# Mutating a minibinder against phosphohistidine phosphatase

The target is a phosphohistidine phosphatase from Gammaproteobacteria.

Target sequence: MTRELLILRHGKSDWSTGQADFDRPIKNRGKRGAQRIGLWLLQQNLLPDLVLSSPAARAIVTAQKSCKVMGKNAQDIQADPRIYEADSDELIALLQEVPADIHRVMLVGHNPGLEDLLMDLSKDEVPIPEDGKLLATATLARLTVECEWAGVNLGCAQLLSITRGASLPK

Starting binder sequence: MSEVDRAAAEAGFSPDQAAAYREFAERRVRDKGDSPADALARLEKVRRDPRRTQLRGRYLDEVDPDVLARLR

A model of the two together, with the target as the first chain:
């Protein structure tokens, strides 16, 4: 059975609202970036079987906007407070709890933890884009996981692609 | 002086580093149960990671952009 991990960083934050970090929303262009990622996943036949998201407003709204355009119900999103501000080790532990029969997981969260996770799981050196933004907002990394979820650890995955919502049409 | 600020001074962080780290570290202490020293150590581990040398200092992406601009 082929397992895949989709790592999605939340959409562009709106810093003008003055809200606490947990409640900080995304901008409209961040919502559009999330929608473009969701449409791309649908078109590529890469729909996740499990969606895990930080409950922080910017992450959960990103997950919702992406899932809606993929035709997934909002109830398919599992908000897990452990993802909020998690480091790579905490995210690995969470991935180790994924049921064995899940084929594709989408994990929606925050940097620096998501970038560290991408670099920790990838068996090969991850190429850094010229602008220095590995996981920009509304950016999705797709990895094949070469082990069972319970065995997820350093170097267990191969990076297949990194896709920025801002680079996608419509 | 907050517990995070005191821990930052003891660890030898500059005032600018301490200010940039403060909000994230305080949330880790409050919400995740880290000690102040451990919360700061997580951020330093990220900053010092040699894999990040080409990431243009993006280790604080979840920090207010106006705060980040003052650190440059």
């Amino acid at each position: 059975m082929t397992r895949e991990l989709l790592i999605l960083r939340h959409g562009k934050s709106d810093w003008s609202t003055g809200q606490a970090d947990f409640d900080r929303p995304i901008k409209n262009r961040g919502k559009r970036g999330a929608q473009r990622i969701g449409l791309w996943l649908l078109q590529q036949n890469l729909l996740p079987d499990l969606v895990l998201s930080s409950p922080a407003a910017r992450a959960i709204v990103t997950a919702q906007k992406s899932c809606k355009v993929m035709g997934k119900n909002a109830q398919d999103i599992q908000a897990d407070p452990r993802i909020y501000e998690a480091d790579s080790d905490e995210l690995i532990a969470l991935l180790q709890e994924v049921p064995a029969d899940i084929h594709r997981v989408m994990l929606v969260g925050h940097n620096p933890g998501l970038e560290d996770l991408l670099m920790d799981l990838s068996k090969d050196e991850v190429p850094i884009p010229e602008d220095g933004k590995l996981l920009a907002t509304a950016t999705l990394a797709r990895l094949t996981v070469e082990c069972e979820w319970a065995g997820v650890n350093l170097g267990c995955a191969q990076l297949l692609s990194i896709t920025r919502g801002a680079s996608l049409p419509k | 002086m907050s517990e995070v600020d005191r821990a930052a001074a003891e660890a030898g962080f500059s005032p600018d580093q301490a200010a940039a780290y403060r909000e994230f570290a305080e949330r880790r202490v409050r919400d995740k149960g880290d000690s102040p020293a451990d919360a700061l150590a997580r951020l330093e581990k990220v900053r010092r990671d040699p894999r990040r040398t080409q990431l243009r200092g993006r280790y604080l992406d979840e920090v207010d952009p106006d705060v980040l601009a003052r650190l440059r």

All structures and binding effects described here are computed predictions, not measurements.

## Trial 1: D64V

For the binder variant D64V, predicted affinity stays about level with the starting design. D64 sits in a loop and rests against target W15, whereas valine finds no lasting partner. The binder shifts, bringing its Y21 to target P112 and D116 and its F24 to target A86, while some other contacts lapse. These gains and losses may cancel. The starting design remains the running best.

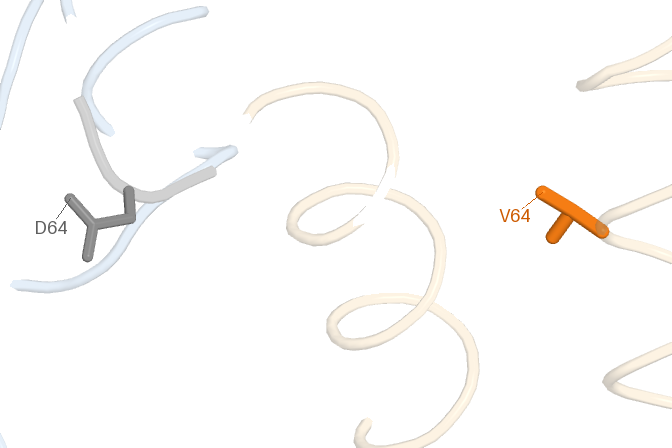
D64V, with the old binder laid onto the new pose, the old side chain gray and the new one orange; target residues, blue in close-ups, are too distant to appear here. The close-ups each come from a single predicted structure, whose polar contacts are dashed; the text follows the consensus of the predictions, so the two can differ.

## Trial 2: R28E

With R28E, predicted affinity is severely compromised. Binder R28, on helix 2, hydrogen-bonds to the backbone of target E85 and forms a salt bridge with target E90. The variant cannot be placed reliably on the target. A likely reason is that glutamate cannot donate that hydrogen bond and brings negative charge to an acidic patch.

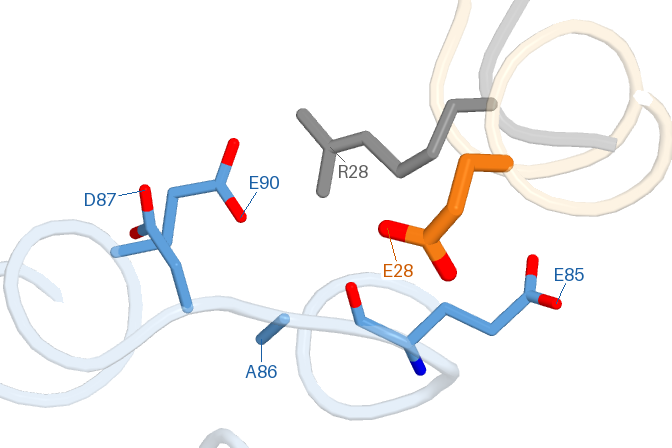
R28E laid onto the earlier pose, with target E85, A86, D87 and E90.

## Trial 3: F24I, R27K, K45N, R51E

The computed verdict on F24I, R27K, K45N and R51E together is strongly detrimental. In the running best, binder R27 pairs with target D21 and E85, and binder R51 engages target M119 and D120. Binder F24 and K45 only graze the surface. No dependable binding mode emerges for the variant. Reversing the charge beside target D120 is a plausible cause, but the trial does not isolate it.

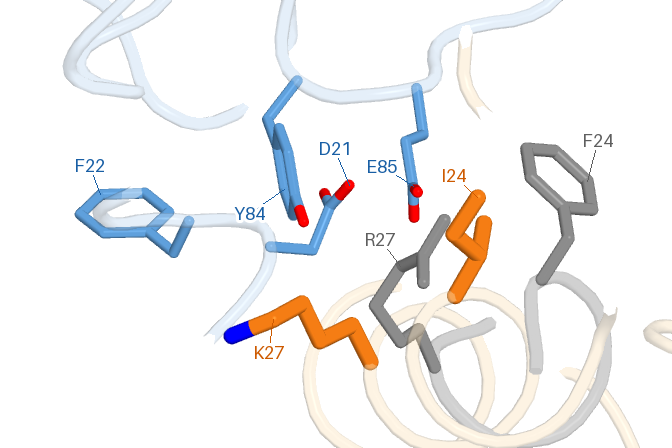
R27K and F24I, with target D21, F22, Y84 and E85.

## Trial 4: R27E, Q54R, L55R, R56V

The combination of R27E, Q54R, L55R and R56V is likely to be very detrimental to binding. The variant's position is uncertain, so the old contacts are our only clues. R27E would face target D21 and E85 with their own charge. On helix 4, Q54R and L55R would bring charged groups to the nonpolar surface of target I128 and L134, while R56V alters only a glancing contact.

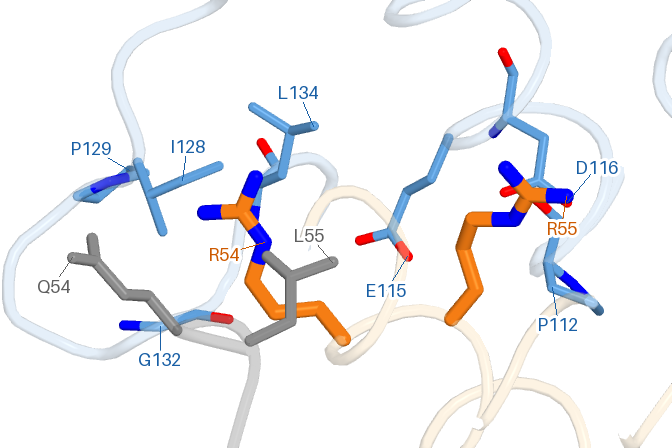
L55R and Q54R laid onto the earlier pose, with target residues including E115, I128 and L134.

## Trial 5: P36L

For the P36L variant, predicted affinity rises sharply. Neither proline nor leucine at this helix 3 position keeps a contact with the target. The changes appear on helix 4, where binder R58 leaves target K133 and gains a salt bridge with target D116, and binder L55 settles against target E115.

Leucine may change how helix 3 forms or packs, and so how helix 4 is presented, although the contacts do not establish this. The P36L design becomes the running best.

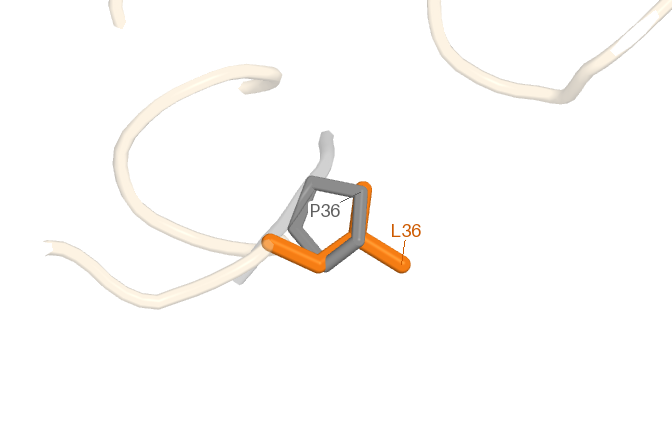
P36L, with the old binder laid onto the new pose and no target residue near enough to draw.

## Trial 6: V4I, F24L, D31Q, G57N

With V4I, F24L, D31Q and G57N, predicted affinity is improved. Binder D31, on helix 2, holds a negative charge near target E85, whereas the neutral Q31 lies against target Y84. F24L loosens the contact with target P112, and binder positions 4 and 57 have no steady partner before or after. Elsewhere, binder L55 trades target E115 for the more hydrophobic M119, and binder R27 comes near the like charges of target R24 and R58.

Relief of repulsion at position 31 is an attractive explanation, but no single mutation can take the credit. All four are carried forward.

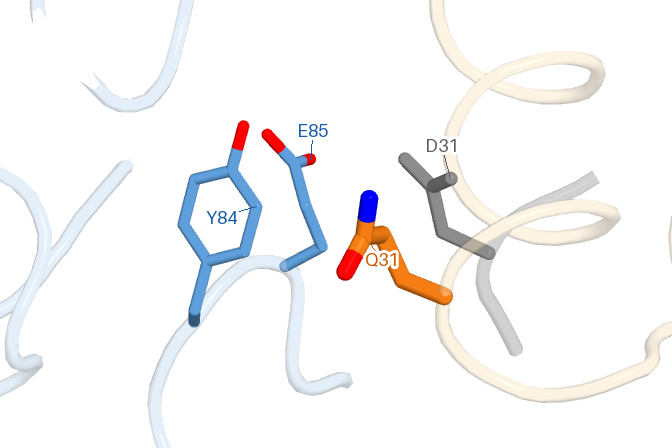
D31Q, with target Y84 and E85.

## Trial 7: R27L, R42Y, R52P, P65I

The prediction for R27L, R42Y, R52P and P65I is a large loss of binding. The three binder arginines all pair with target acids: R27 with D21 and E85, R42 with D87, and R52 with D116 and D120. Binder P65 leans on target W15. No convincing complex is found, plausibly because those salt bridges are gone and a proline interrupts helix 4.

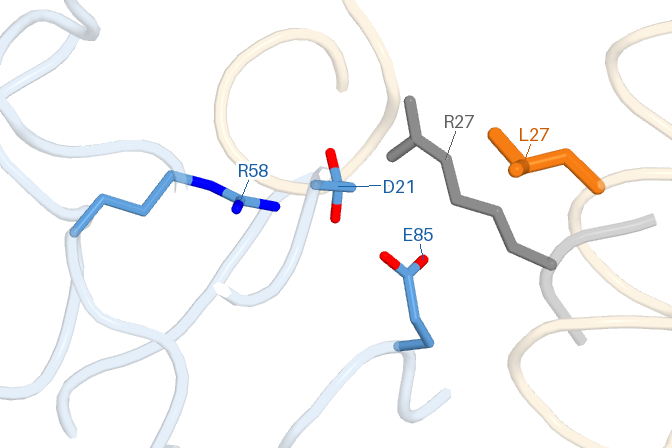
R27L laid onto the earlier pose, with target D21, R58 and E85.

## Trial 8: L55P

L55P is expected to be highly detrimental relative to the running best. Binder L55 nestles against target M119, I128 and L134, a hydrophobic patch well suited to leucine. The proline variant has no trustworthy placement. Proline has less reach and lacks the backbone NH that a helix needs, so the loss could reflect poorer packing, a distorted helix 4, or both.

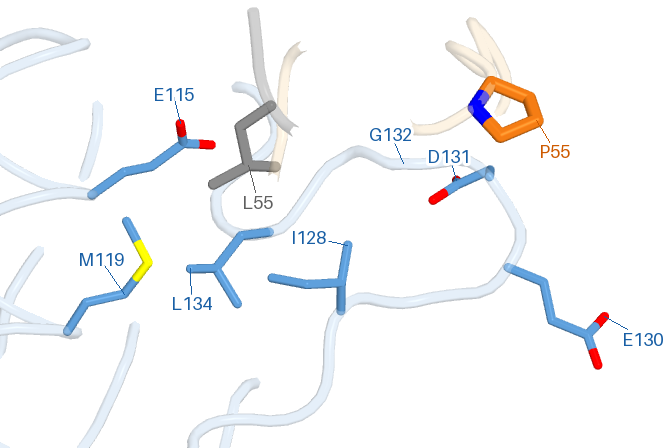
L55P laid onto the earlier pose, with target residues including M119, I128 and L134.

## Trial 9: Q54V

For the Q54V variant, modelled affinity falls. Both side chains lie against target I128, so a more hydrophobic residue brings no evident reward here. What disappears is a hydrogen bond from binder R58 to the backbone of target P112. Valine is β-branched and less comfortable in a helix than glutamine, and it may disturb R58 one turn away.

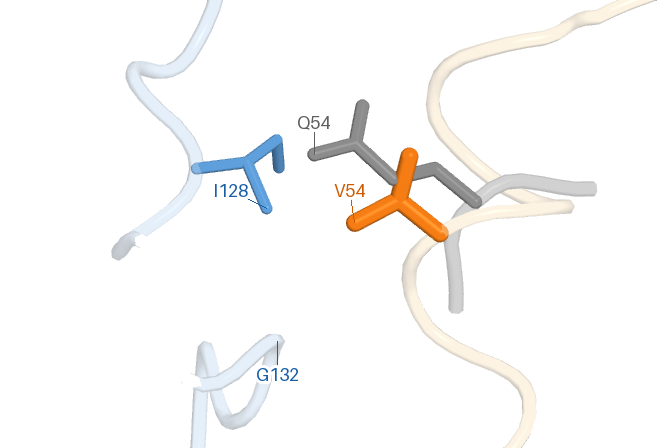
Q54V, with target I128 and G132.

## Trial 10: R27I, Q31E, K32R, L55R

With R27I, Q31E, K32R and L55R, computed affinity is badly compromised. The variant lacks a well-defined binding mode, and each mutation is a suspect. R27I removes salt bridges, Q31E returns an acid to the neighborhood of target E85, and L55R puts charge on the hydrophobic patch. K32R keeps its charge but may not reproduce lysine's hydrogen bonds to the backbone of target R82 and Y84.

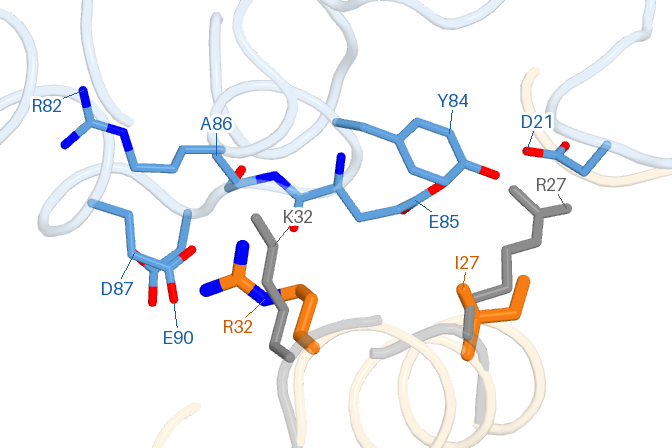
K32R and R27I laid onto the earlier pose, with target residues including D21, R82, Y84 and E85.

## Trial 11: K32Y

The computed verdict on K32Y is strongly detrimental. Binder K32, on helix 2, donates hydrogen bonds to the backbone of target R82 and Y84 and lies along target E85. Tyrosine instead meets target N111 and P112, with the binder docked differently. This suggests that lysine's flexible chain and compact ammonium group help set the binder's orientation in a way an aromatic ring cannot.

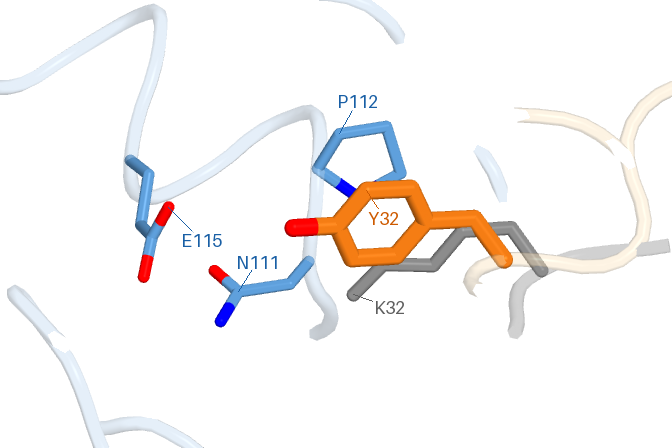
K32Y, with the old binder laid onto the new pose beside target N111, P112 and E115.

## Trial 12: R27K

R27K is likely to be neutral for binding. Lysine preserves the packing and salt bridges with target D21 and E85, so either long, positive side chain appears to serve. This also makes R27K an unlikely sole cause of the loss in trial 3, although the background differs. The running best keeps R27.

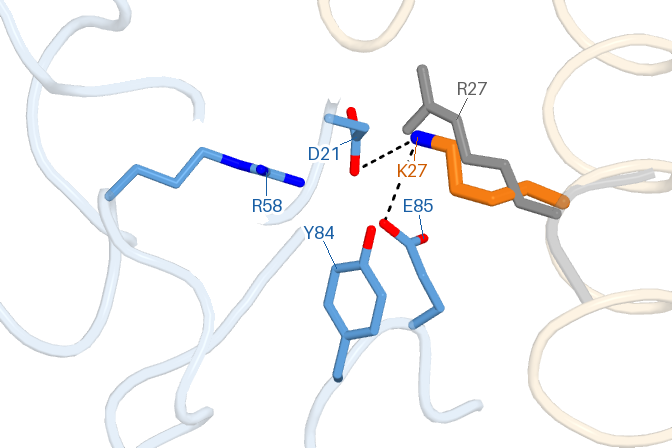
R27K, with target D21, R58, Y84 and E85.

## Trial 13: R52K, L55R, E62D, V63D

For the variant with R52K, L55R, E62D and V63D, predicted affinity drops steeply, and no reliable complex emerges. R52K and E62D conserve charge but shorten the reach toward their target partners, D116 and D120 for the former and R9 for the latter. V63D alters a marginal contact with target W15. L55R again puts charge on a nonpolar surface, though its share of the loss is unknown.

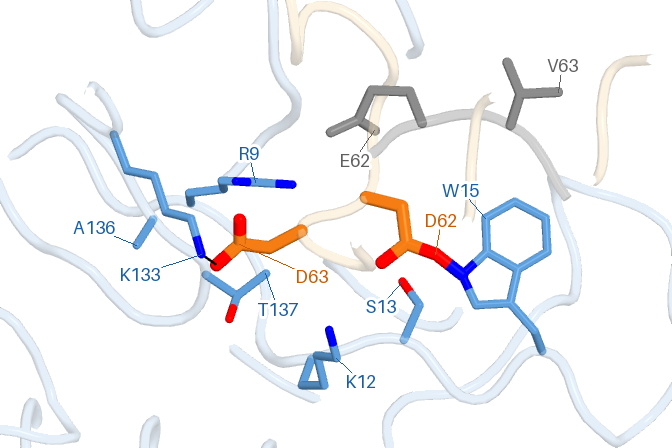
E62D and V63D, with target residues including R9, K12 and W15.

## Trial 14: E23Y, L60V

With E23Y and L60V, predicted affinity is improved. Neither position, on helices 2 and 4 respectively, holds a target contact before or after. Binder R27 is no longer close to target R24 and R58, although binder D34 now approaches the like charge of target E90.

Removing an acid may suit this largely acidic site, but the contacts do not clearly explain the gain. Both mutations join the running best.

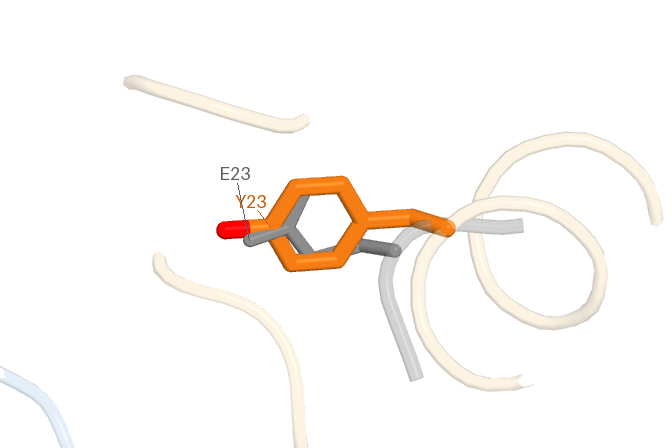
E23Y, with no target residue near enough to draw.

## Trial 15: R27I, A41E, Q54E, L55R

The prediction for R27I, A41E, Q54E and L55R is a large loss of binding. Binder I27 touches target D21 and Y84 but cannot form arginine's salt bridges. Binder E54 loses target I128, and binder R55 only brushes target M119, giving up leucine's contacts with I128 and L134. Binder position 41 stays without a steady partner.

Binder K45 also switches from target D120 to D89. Weakening both the charged and the hydrophobic contacts probably outweighs anything gained by such rearrangements.

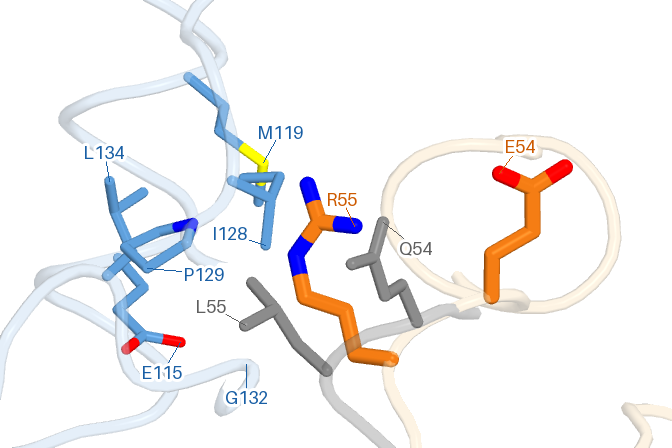
L55R and Q54E, with target residues including M119, I128 and L134.

## Trial 16: R27Q, R28Y, R52K, P65D

Together, R27Q, R28Y, R52K and P65D are expected to harm binding greatly. The variant cannot be positioned with confidence. The first two mutations remove helix 2 charges that pair with target D21, E85, D87 and E90. R52K may span target D116 and D120 less well, and P65D puts an acid where proline meets target W15. Their effects cannot be separated.

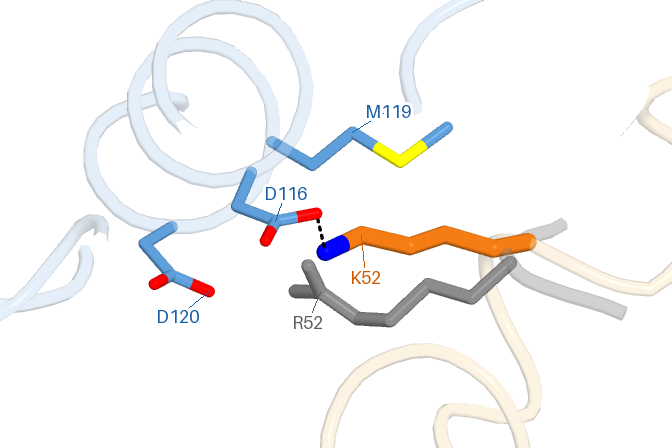
R52K, with target D116, M119 and D120.

## Trial 17: R58Q

For the R58Q variant, predicted affinity falls. Binder R58, on helix 4, forms salt bridges with target E115 and D116 and hydrogen-bonds to the backbone of target P112. Glutamine still touches P112 and hydrogen-bonds to E115, but it offers no charge. Binder R52 also loses its bridge to target D116. A polar side chain alone therefore seems an incomplete substitute, and R58 stays.

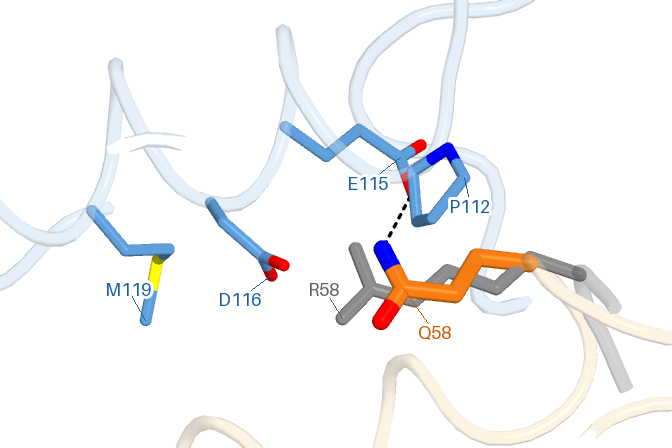
R58Q, with target P112, E115, D116 and M119.

## The final design

The overall best is the design from trial 14, which is predicted to bind far better than the start. It carries V4I, E23Y, F24L, D31Q, P36L, G57N and L60V.

Final binder sequence: MSEIDRAAAEAGFSPDQAAAYRYLAERRVRQKGDSLADALARLEKVRRDPRRTQLRNRYVDEVDPDVLARLR

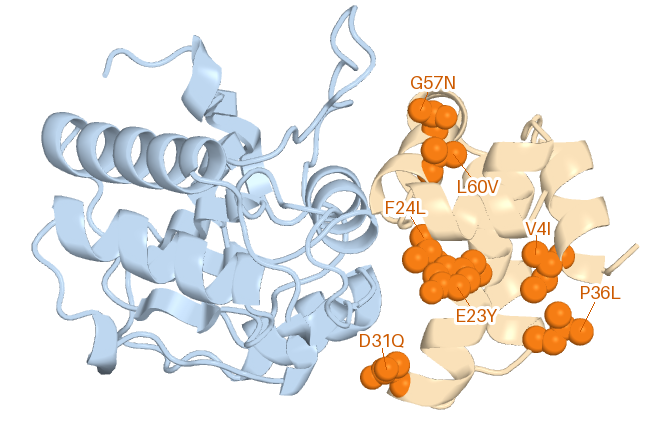
The final complex, with the target pale blue, the binder pale orange and side chains that differ from the start as orange spheres.

## What this target wants from a binder

The predictions favor positive side chains facing two acidic regions. On binder helix 2, they favor arginine or lysine at 27 for target D21 and E85, arginine at 28 for target D87 and E90, and lysine at 32 for the target backbone at R82 and Y84. On helix 4, binder R58 and R52 cover target E115, D116 and D120. Binder R42 and K45 add salt bridges from helix 3, although neither they nor R52 are tested alone.

Nonpolar packing completes the favored interface, with binder L55 on target M119, I128 and L134, supported by binder R51 and by glutamine in preference to valine at 54. Further along, binder E62 pairs with target R9 and binder P65 rests on target W15, while position 64 tolerates valine.

The predictions disfavor acids facing the acidic regions, tyrosine at 32, loss of charge at 58 and proline in helix 4. Arginine at 55 and loss of the positive charge at 27 also accompany large predicted losses, though always alongside other mutations. The predicted gains come from keeping the main contact residues and changing positions at the edge of the interface or away from it.